# A minibinder against a Polyangia glycine-rich domain-containing protein

The target is a glycine-rich domain-containing protein from Polyangia, possibly a single domain of it. Its binding site is mostly helical, with nonpolar patches set among charged side chains.

Target sequence: MSLESSLSWWSRMTRPTVAPIARKETLASRGSSERRASKQKVAALEEVLAYKNRDVVARFLKSYPIDPADAEDIFTEMKRWLWLFGYRTMLGARKRLYVHPPMTALDEMWHCFVLYTEDYAEFCFRFFGQFLHHRPVTLAEKARAQKRLDKDPEAYARAFARQMEGQYRIIAKILGEETLRKWYVEIPAKYSPEELQRLNAQSAVFSEHG

Starting binder, 68 residues: SLMDEVYVYVIGELEKNGVDEISIKKVKELIKEFSKIGKKNPDSPLNKLYVEAAAVAIESIMRYLINQ

Predicted starting complex, target first:
Amino acid sequence: MSLESSLSWWSRMTRPTVAPIARKETLASRGSSERRASKQKVAALEEVLAYKNRDVVARFLKSYPIDPADAEDIFTEMKRWLWLFGYRTMLGARKRLYVHPPMTALDEMWHCFVLYTEDYAEFCFRFFGQFLHHRPVTLAEKARAQKRLDKDPEAYARAFARQMEGQYRIIAKILGEETLRKWYVEIPAKYSPEELQRLNAQSAVFSEHG
Amino acid sequence: SLMDEVYVYVIGELEKNGVDEISIKKVKELIKEFSKIGKKNPDSPLNKLYVEAAAVAIESIMRYLINQ
Repeated sequence: MSLESSLSWWSRMTRPTVAPIARKETLASRGSSERRASKQKVAALEEVLAYKNRDVVARFLKSYPIDPADAEDIFTEMKRWLWLFGYRTMLGARKRLYVHPPMTALDEMWHCFVLYTEDYAEFCFRFFGQFLHHRPVTLAEKARAQKRLDKDPEAYARAFARQMEGQYRIIAKILGEETLRKWYVEIPAKYSPEELQRLNAQSAVFSEHG
Repeated sequence: SLMDEVYVYVIGELEKNGVDEISIKKVKELIKEFSKIGKKNPDSPLNKLYVEAAAVAIESIMRYLINQ
């Protein structure tokens, strides 16, 4: 029951670190290098959205027993989120993207995807040519955020509100206002962080009995 | 306005549930800053959506504080 849950989640999400998954290549061929790797390329959004993975959705539903149709929608929006990361990373965008409190369901679906490390790595490499890291906020980052909050709560509140405004404008511009409403209003109206925590506690009890 | 409604509801719930005054003050400051941004272009569909999103974020924080 640390301050972490209420205060630190809004200062999180570092810029995705690009670390391409090493392919098995013959090391002896490095000297001949006839072919540079193609320059990195982000797939079209619709190509990413067409990706399917029933195992990821099923794992999410095991932890969070919601309407399966809603889980599929969350999976679709999680893929749209990852496309936004890859797209902005390719463009060299300087402003970080963050997981804000309304986006917790998308983030939990992303956690489920990462657990399927082979599938996740293949997805990242196939569509973005690089690994999209989910980077939790470190203890040091949380401590620094807490110090800033304690030192000047008004400045911290202003910074958070502006960070959220900046991100929602990015989402609206690139993905549209309908997506922004889905991520920040519609999904969290049904599946807030607290609702997901409650559902997860329910599923743990059932797992112990089944 | 939605931020005025959020303020009354959320602060009332925090006080009713015995949340500490320092945390309540921090939430008041956050609602104030969201309200300022929303009021810059009050007829903008995007600013209306921002205000809705801010309400969701503030409610999530409220529920966390009440349940800790």

At the start, binder helix 2 lies along the target from Leu149 to Glu165. Binder helix 3 runs past target Tyr168, Arg181 and Tyr184 toward Pro102, Trp9 and Glu194.

None of these binders has been made or assayed; all structures and outcomes are computed. Each candidate is built from, and compared with, the best design so far, called the template.

## The ends of helix 3

The first candidate combines Leu46 to Arg with Asn47 to Trp, and it is predicted to be much the weaker binder. In the template, Leu46 rests on target Ala172 and Asn47 grazes target Arg169. The candidate has no reliable pose, so its contacts cannot be read and neither edit can be singled out. Both are dropped.

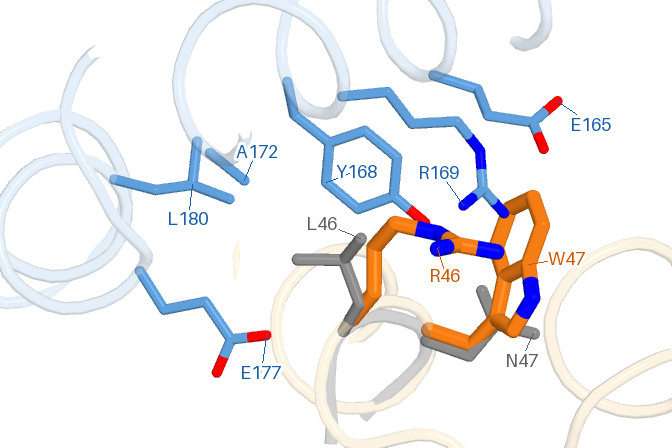
Leu46 to Arg and Asn47 to Trp are laid onto the template's pose, with old side chains gray, new ones orange, and target residues, including Arg169 and Ala172, blue. Each close-up shows one of several predicted models, with close polar atoms joined by dashes; the text counts only contacts that most of the models share.

According to the prediction, Tyr64 to Gln binds far worse than the template. The tyrosine only brushes target Ser6 and Glu194, while the glutamine lies against target Trp9. The pose shifts, however, and binder Lys26 and Leu30 lose their packing on target Leu149 and Phe160, respectively. The cost may therefore arise on helix 2, away from the edit. The template stands.

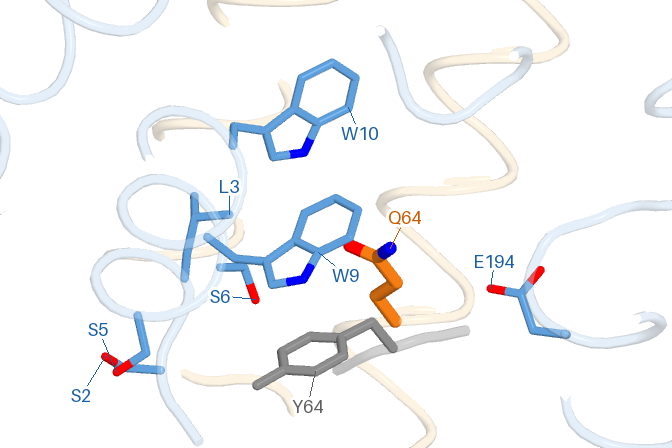
Tyr64 to Gln is shown with target Ser6, Trp9 and Glu194.

For Arg63 to Leu, the computed effect on binding is strongly unfavorable. Arg63 lies against target Glu194, and with leucine the binder cannot be placed with confidence. A positive side chain plausibly suits this acidic spot better than a hydrocarbon, and Arg63 stays.

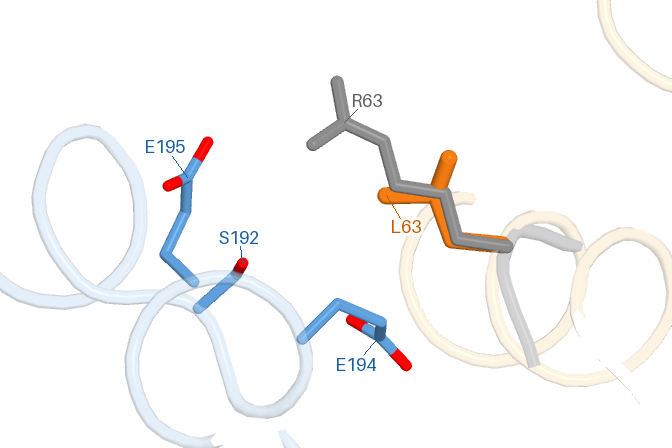
Arg63 to Leu is laid onto the template's pose beside target Ser192, Glu194 and Glu195.

The Asn47 to Tyr candidate is predicted to be a stronger binder than the template. Where asparagine hardly reaches target Arg169, tyrosine hydrogen-bonds to both Arg169 and Glu165 and packs against the latter. Its length probably carries a polar group out to these charged partners. Although binder Leu46 loosens from target Ala172, this candidate becomes the template.

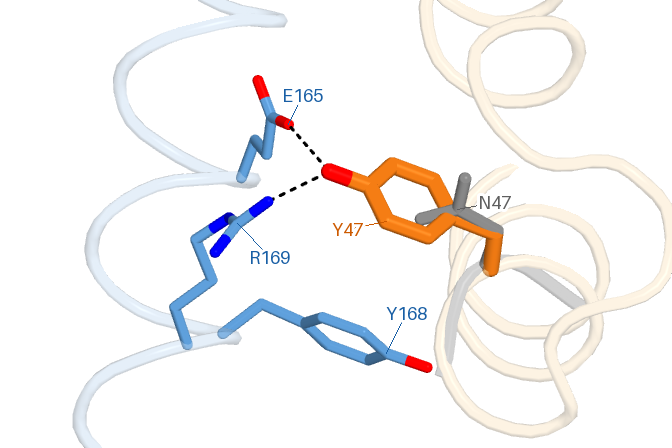
Asn47 to Tyr is shown with target Glu165, Tyr168 and Arg169.

As modelled, Leu46 to Ser binds worse than the template. Leucine lightly touches target Tyr168, Ala172, Glu177 and Leu180, whereas serine hydrogen-bonds to Glu177. Helix 3 gains some packing elsewhere, but binder Lys26 loses its salt bridge to target Asp150, and binder Phe34 leaves target Phe160. The edit is not kept.

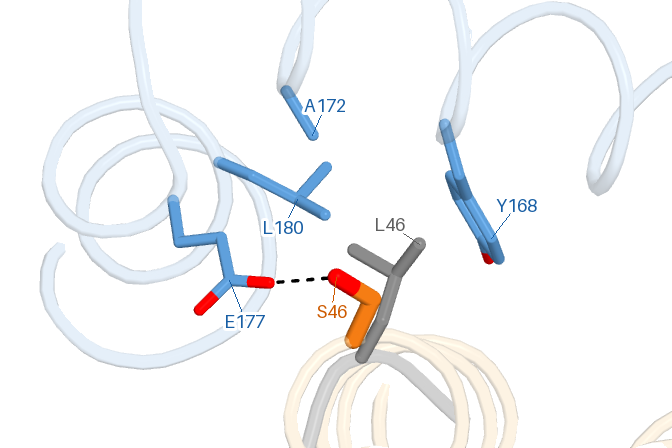
Leu46 to Ser is shown with target Tyr168, Ala172, Glu177 and Leu180.

Leu46 to Asn has a strongly unfavorable effect on predicted binding. Asparagine settles against target Glu177, but hydrogen bonds disappear between binder Tyr50 and the target Ala161 backbone, and between binder Ser60 and target Glu194. Taken with the serine result, this suggests that the largely nonpolar surroundings prefer leucine even when its contacts are light. Leu46 stays.

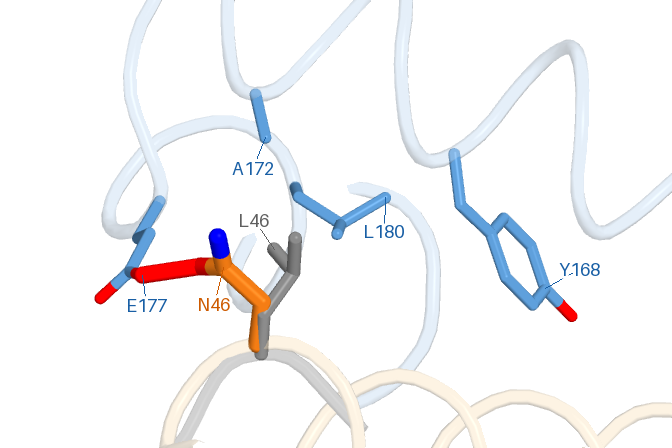
Leu46 to Asn is shown with target Tyr168, Ala172, Glu177 and Leu180.

## The helix 3 face and the scaffold around it

The candidate with Glu29 to Val and Tyr50 to Leu is predicted to be much the weaker binder. On helix 2, valine removes a like-charge pairing with target Glu154 and touches both it and Pro153. On helix 3, leucine meets only target Ala161, giving up tyrosine's backbone hydrogen bond there and its packing on Met164, Glu165 and Tyr168. The pose also shifts. The lost packing may matter, but the edits are not separated, and both are dropped.

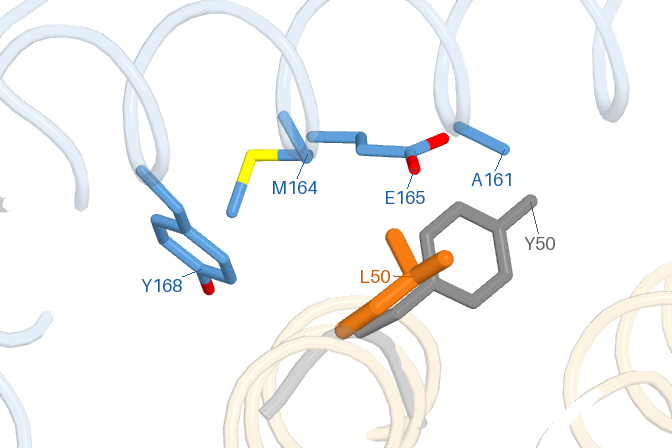
Tyr50 to Leu is shown near target Ala161, Met164, Glu165 and Tyr168, with the old binder laid onto the new pose.

According to the prediction, Ser60 to Ile together with Tyr64 to Gln binds better than the template. Position 60 trades a hydrogen bond to target Glu194 for packing on target Pro101, Pro102 and Pro193, whose rings offer a nonpolar surface. In this template Tyr64 contacts target Ser5, Trp9 and Arg12 and hydrogen-bonds to Ser8; glutamine keeps only Trp9. Since Gln64 alone fares badly, Ile60 is the likelier source of the gain, though that comparison uses an earlier template. Both edits are carried forward.

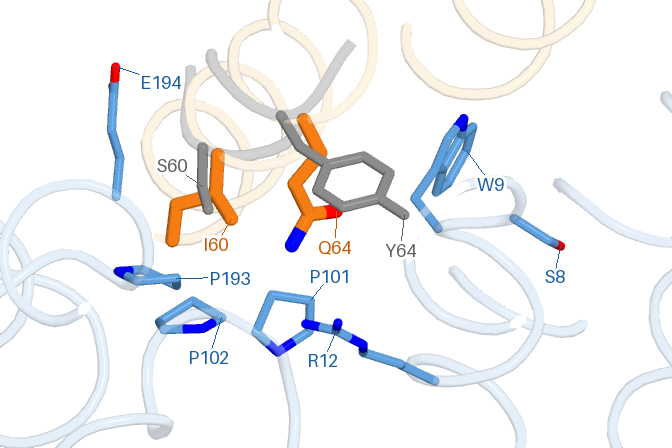
Ser60 to Ile and Tyr64 to Gln are shown with target Trp9, Pro101, Pro102, Pro193 and Glu194.

For Ile60 to His, the computed effect on binding is unfavorable. Histidine keeps target Pro101 and Pro193 and adds Ser192, but loses Pro102. A flat, polar ring probably fits the prolines less well than a branched aliphatic group. Ile60 stays.

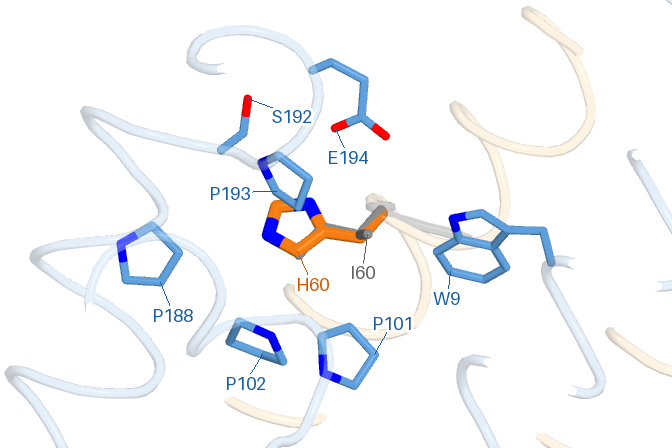
Ile60 to His is shown with target Pro101, Pro102, Ser192 and Pro193.

The Asp4 to Glu candidate is predicted to be neither stronger nor weaker. The edit preserves the charge at a helix 1 position where neither residue keeps contact with the target. A salt bridge from binder Arg63 to target Glu194 lapses without evident cost. The template is unchanged.

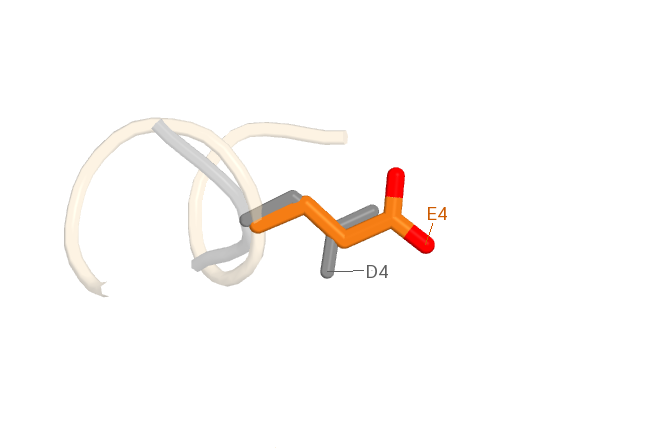
Asp4 to Glu is shown with no target residue near enough to draw.

As modelled, Glu52 to Asp with Arg63 to Gln binds worse than the template. Glu52 and Arg63 form salt bridges with target Arg181 and Glu194, respectively. The candidate takes a different pose, in which Asp52 hydrogen-bonds to target Ser8 and Gln63 has no lasting partner. The long charged side chains may help hold helix 3 in register, though their separate roles are unresolved. Neither edit is kept.

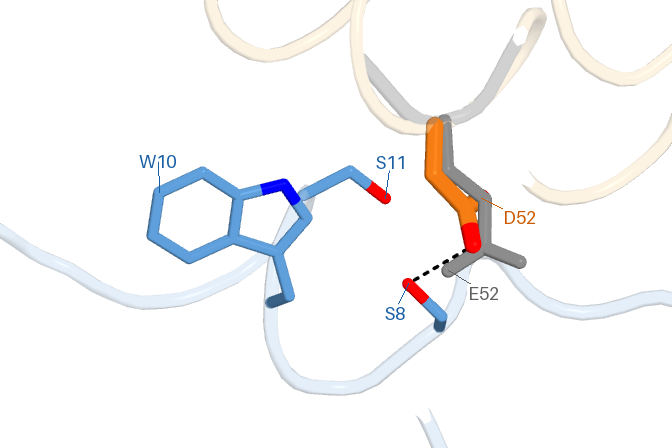
Glu52 to Asp is shown near target Ser8, Trp10 and Ser11, with the old binder laid onto the new pose.

Tyr50 to Ile has a favorable effect on predicted binding. Isoleucine gives up the hydrogen bond to target Ala161 and the packing on Met164 and Glu165, and sits against Tyr168 and Arg169. Helix 2 changes partners too: binder Ile22, Lys25 and Glu29 gain target Pro153, Glu154 and Ala157, respectively. Binder Glu33 escapes the like charge of target Glu154, while Lys26 loses its salt bridge to target Asp150.

The gain may come from this wider repacking. Smaller size alone is a doubtful explanation, since Leu50 fares badly, albeit alongside Val29 on an earlier template. The Ile50 candidate becomes the template.

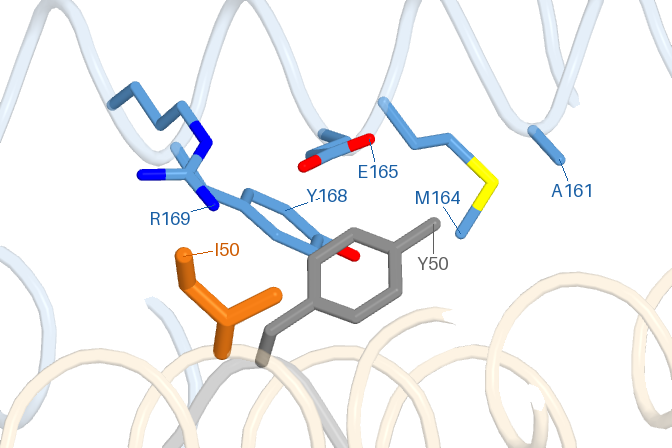
Tyr50 to Ile is shown with target Ala161, Met164, Glu165, Tyr168 and Arg169.

## Helix 2 and the binder's C-terminal end

The Leu30 to Ile candidate is predicted to be no stronger or weaker than the template. On helix 2, leucine touches target Trp10 and Ala161, while isoleucine touches Ala157, Phe160 and Ala161. One set of nonpolar contacts seems to substitute for the other, and Leu30 stays.

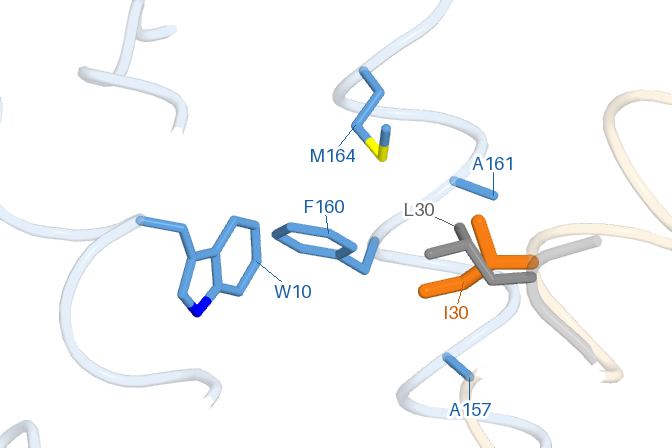
Leu30 to Ile is shown with target Trp10, Ala157, Phe160 and Ala161.

According to the prediction, Leu30 to Arg binds worse than the template. Arginine also reaches target Ala157 and Phe160, but the pose shifts, undoing the packing that binder Ile22, Lys25 and Glu29 gain with Ile50. This nonpolar patch probably accommodates a long, charged side chain poorly. The edit is dropped.

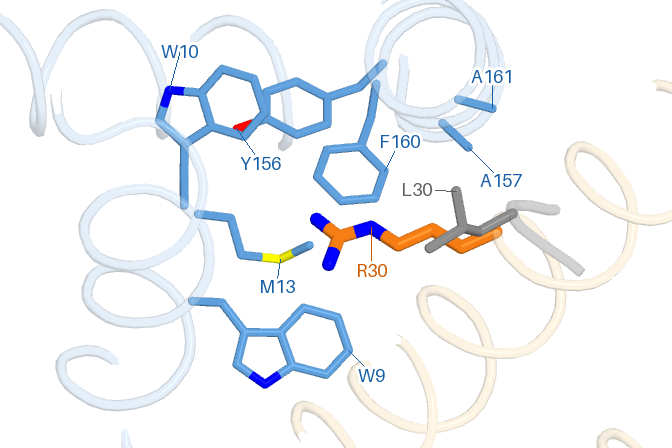
Leu30 to Arg is shown with target Trp10, Ala157, Phe160 and Ala161.

For Asp20 to Gln with Leu65 to Thr, the computed effect on binding is strongly unfavorable. Asp20, in a loop, only skims target Ser2. Gln20 has no stable target contact, nor does either residue at position 65 on helix 3. The binder adopts a different pose, which these contacts do not explain. Both edits are dropped.

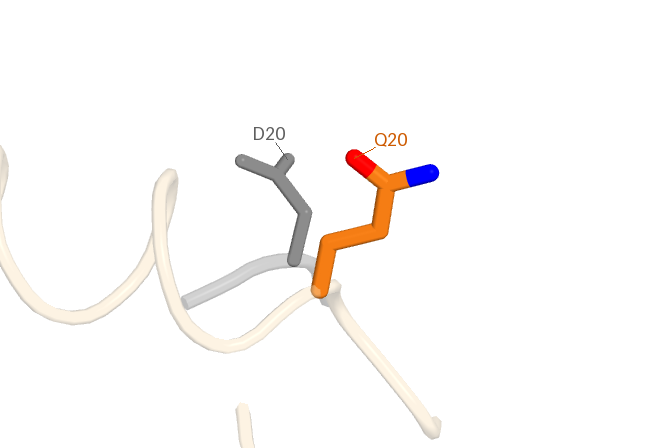
Asp20 to Gln is shown with the old binder laid onto the new pose and no target residue near enough to draw.

The Glu29 to Thr candidate is predicted to be about as strong a binder as the template. Threonine keeps the packing on target Glu154 and Ala157 but loses Arg158, salt bridge included. The bridge from binder Glu52 to target Arg181 also goes. Removing a negative charge beside target Glu154 may offset these losses. Glu29 stays.

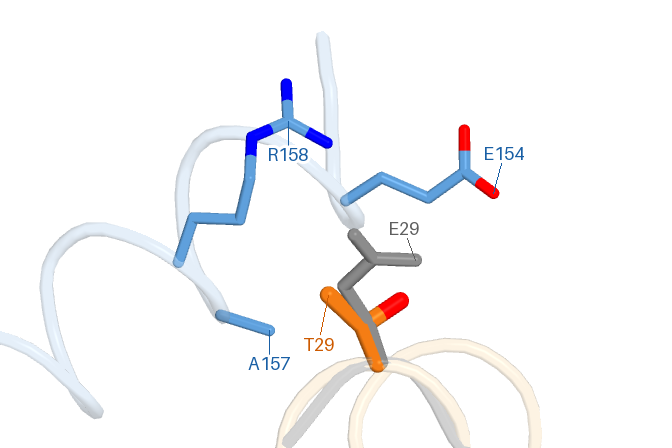
Glu29 to Thr is shown with target Glu154, Ala157 and Arg158.

As modelled, Ile61 to Met binds much as the template does. This helix 3 position exchanges target Trp10 for Phe160, and binder Lys26 gains target Tyr156. Either nonpolar side chain finds an aromatic partner, which may explain the tie. Ile61 stays.

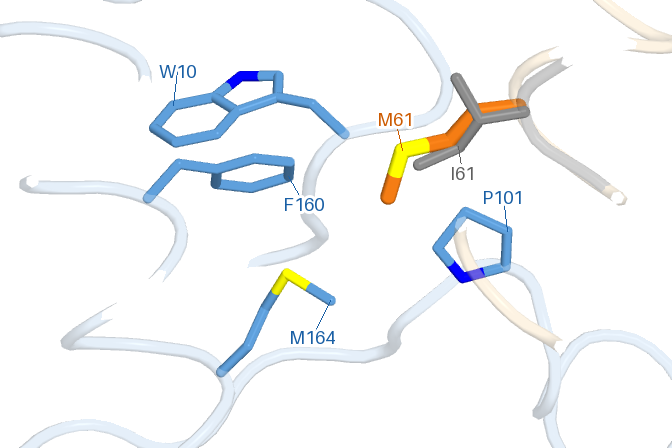
Ile61 to Met is shown with target Trp10, Pro101, Phe160 and Met164.

## The whole interface

The best design overall carries Asn47 to Tyr, Tyr50 to Ile, Ser60 to Ile and Tyr64 to Gln. It is predicted to bind far better than the start, and its interface is modelled with confidence.

Final binder: SLMDEVYVYVIGELEKNGVDEISIKKVKELIKEFSKIGKKNPDSPLYKLIVEAAAVAIEIIMRQLINQ

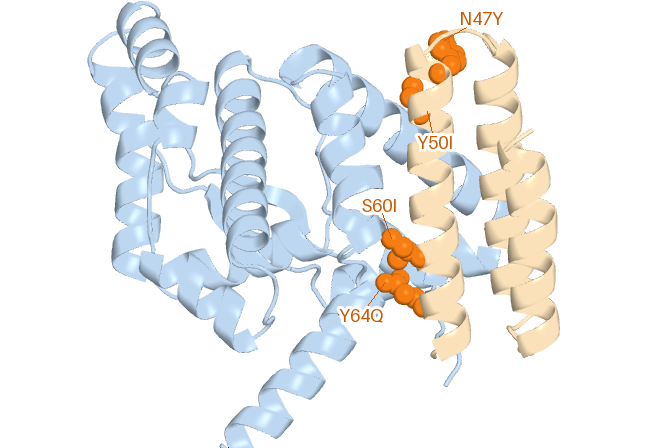
The final complex is shown with the target pale blue, the binder pale orange, and the side chains that differ from the start as orange spheres.

On binder helix 3, the predictions favor isoleucine at 60 against target Pro101, Pro102 and Pro193, isoleucine at 50 against target Tyr168 and Arg169, and tyrosine at 47 to hydrogen-bond with that arginine. They also favor keeping Leu46, along with Glu52 and Arg63 for the oppositely charged target Arg181 and Glu194, although an individual salt bridge can lapse at little cost. Gln64 is supported only in the company of Tyr47 and Ile60.

Near target Trp10 and Phe160, the predictions accept leucine or isoleucine at binder position 30 and isoleucine or methionine at 61. Position 29 takes glutamate or threonine. They disfavor polar residues at 46, arginine at 30, histidine at 60 and leucine at 63. They also caution against treating binder Asp20 and Leu65 as free to change together, however little those residues touch the target.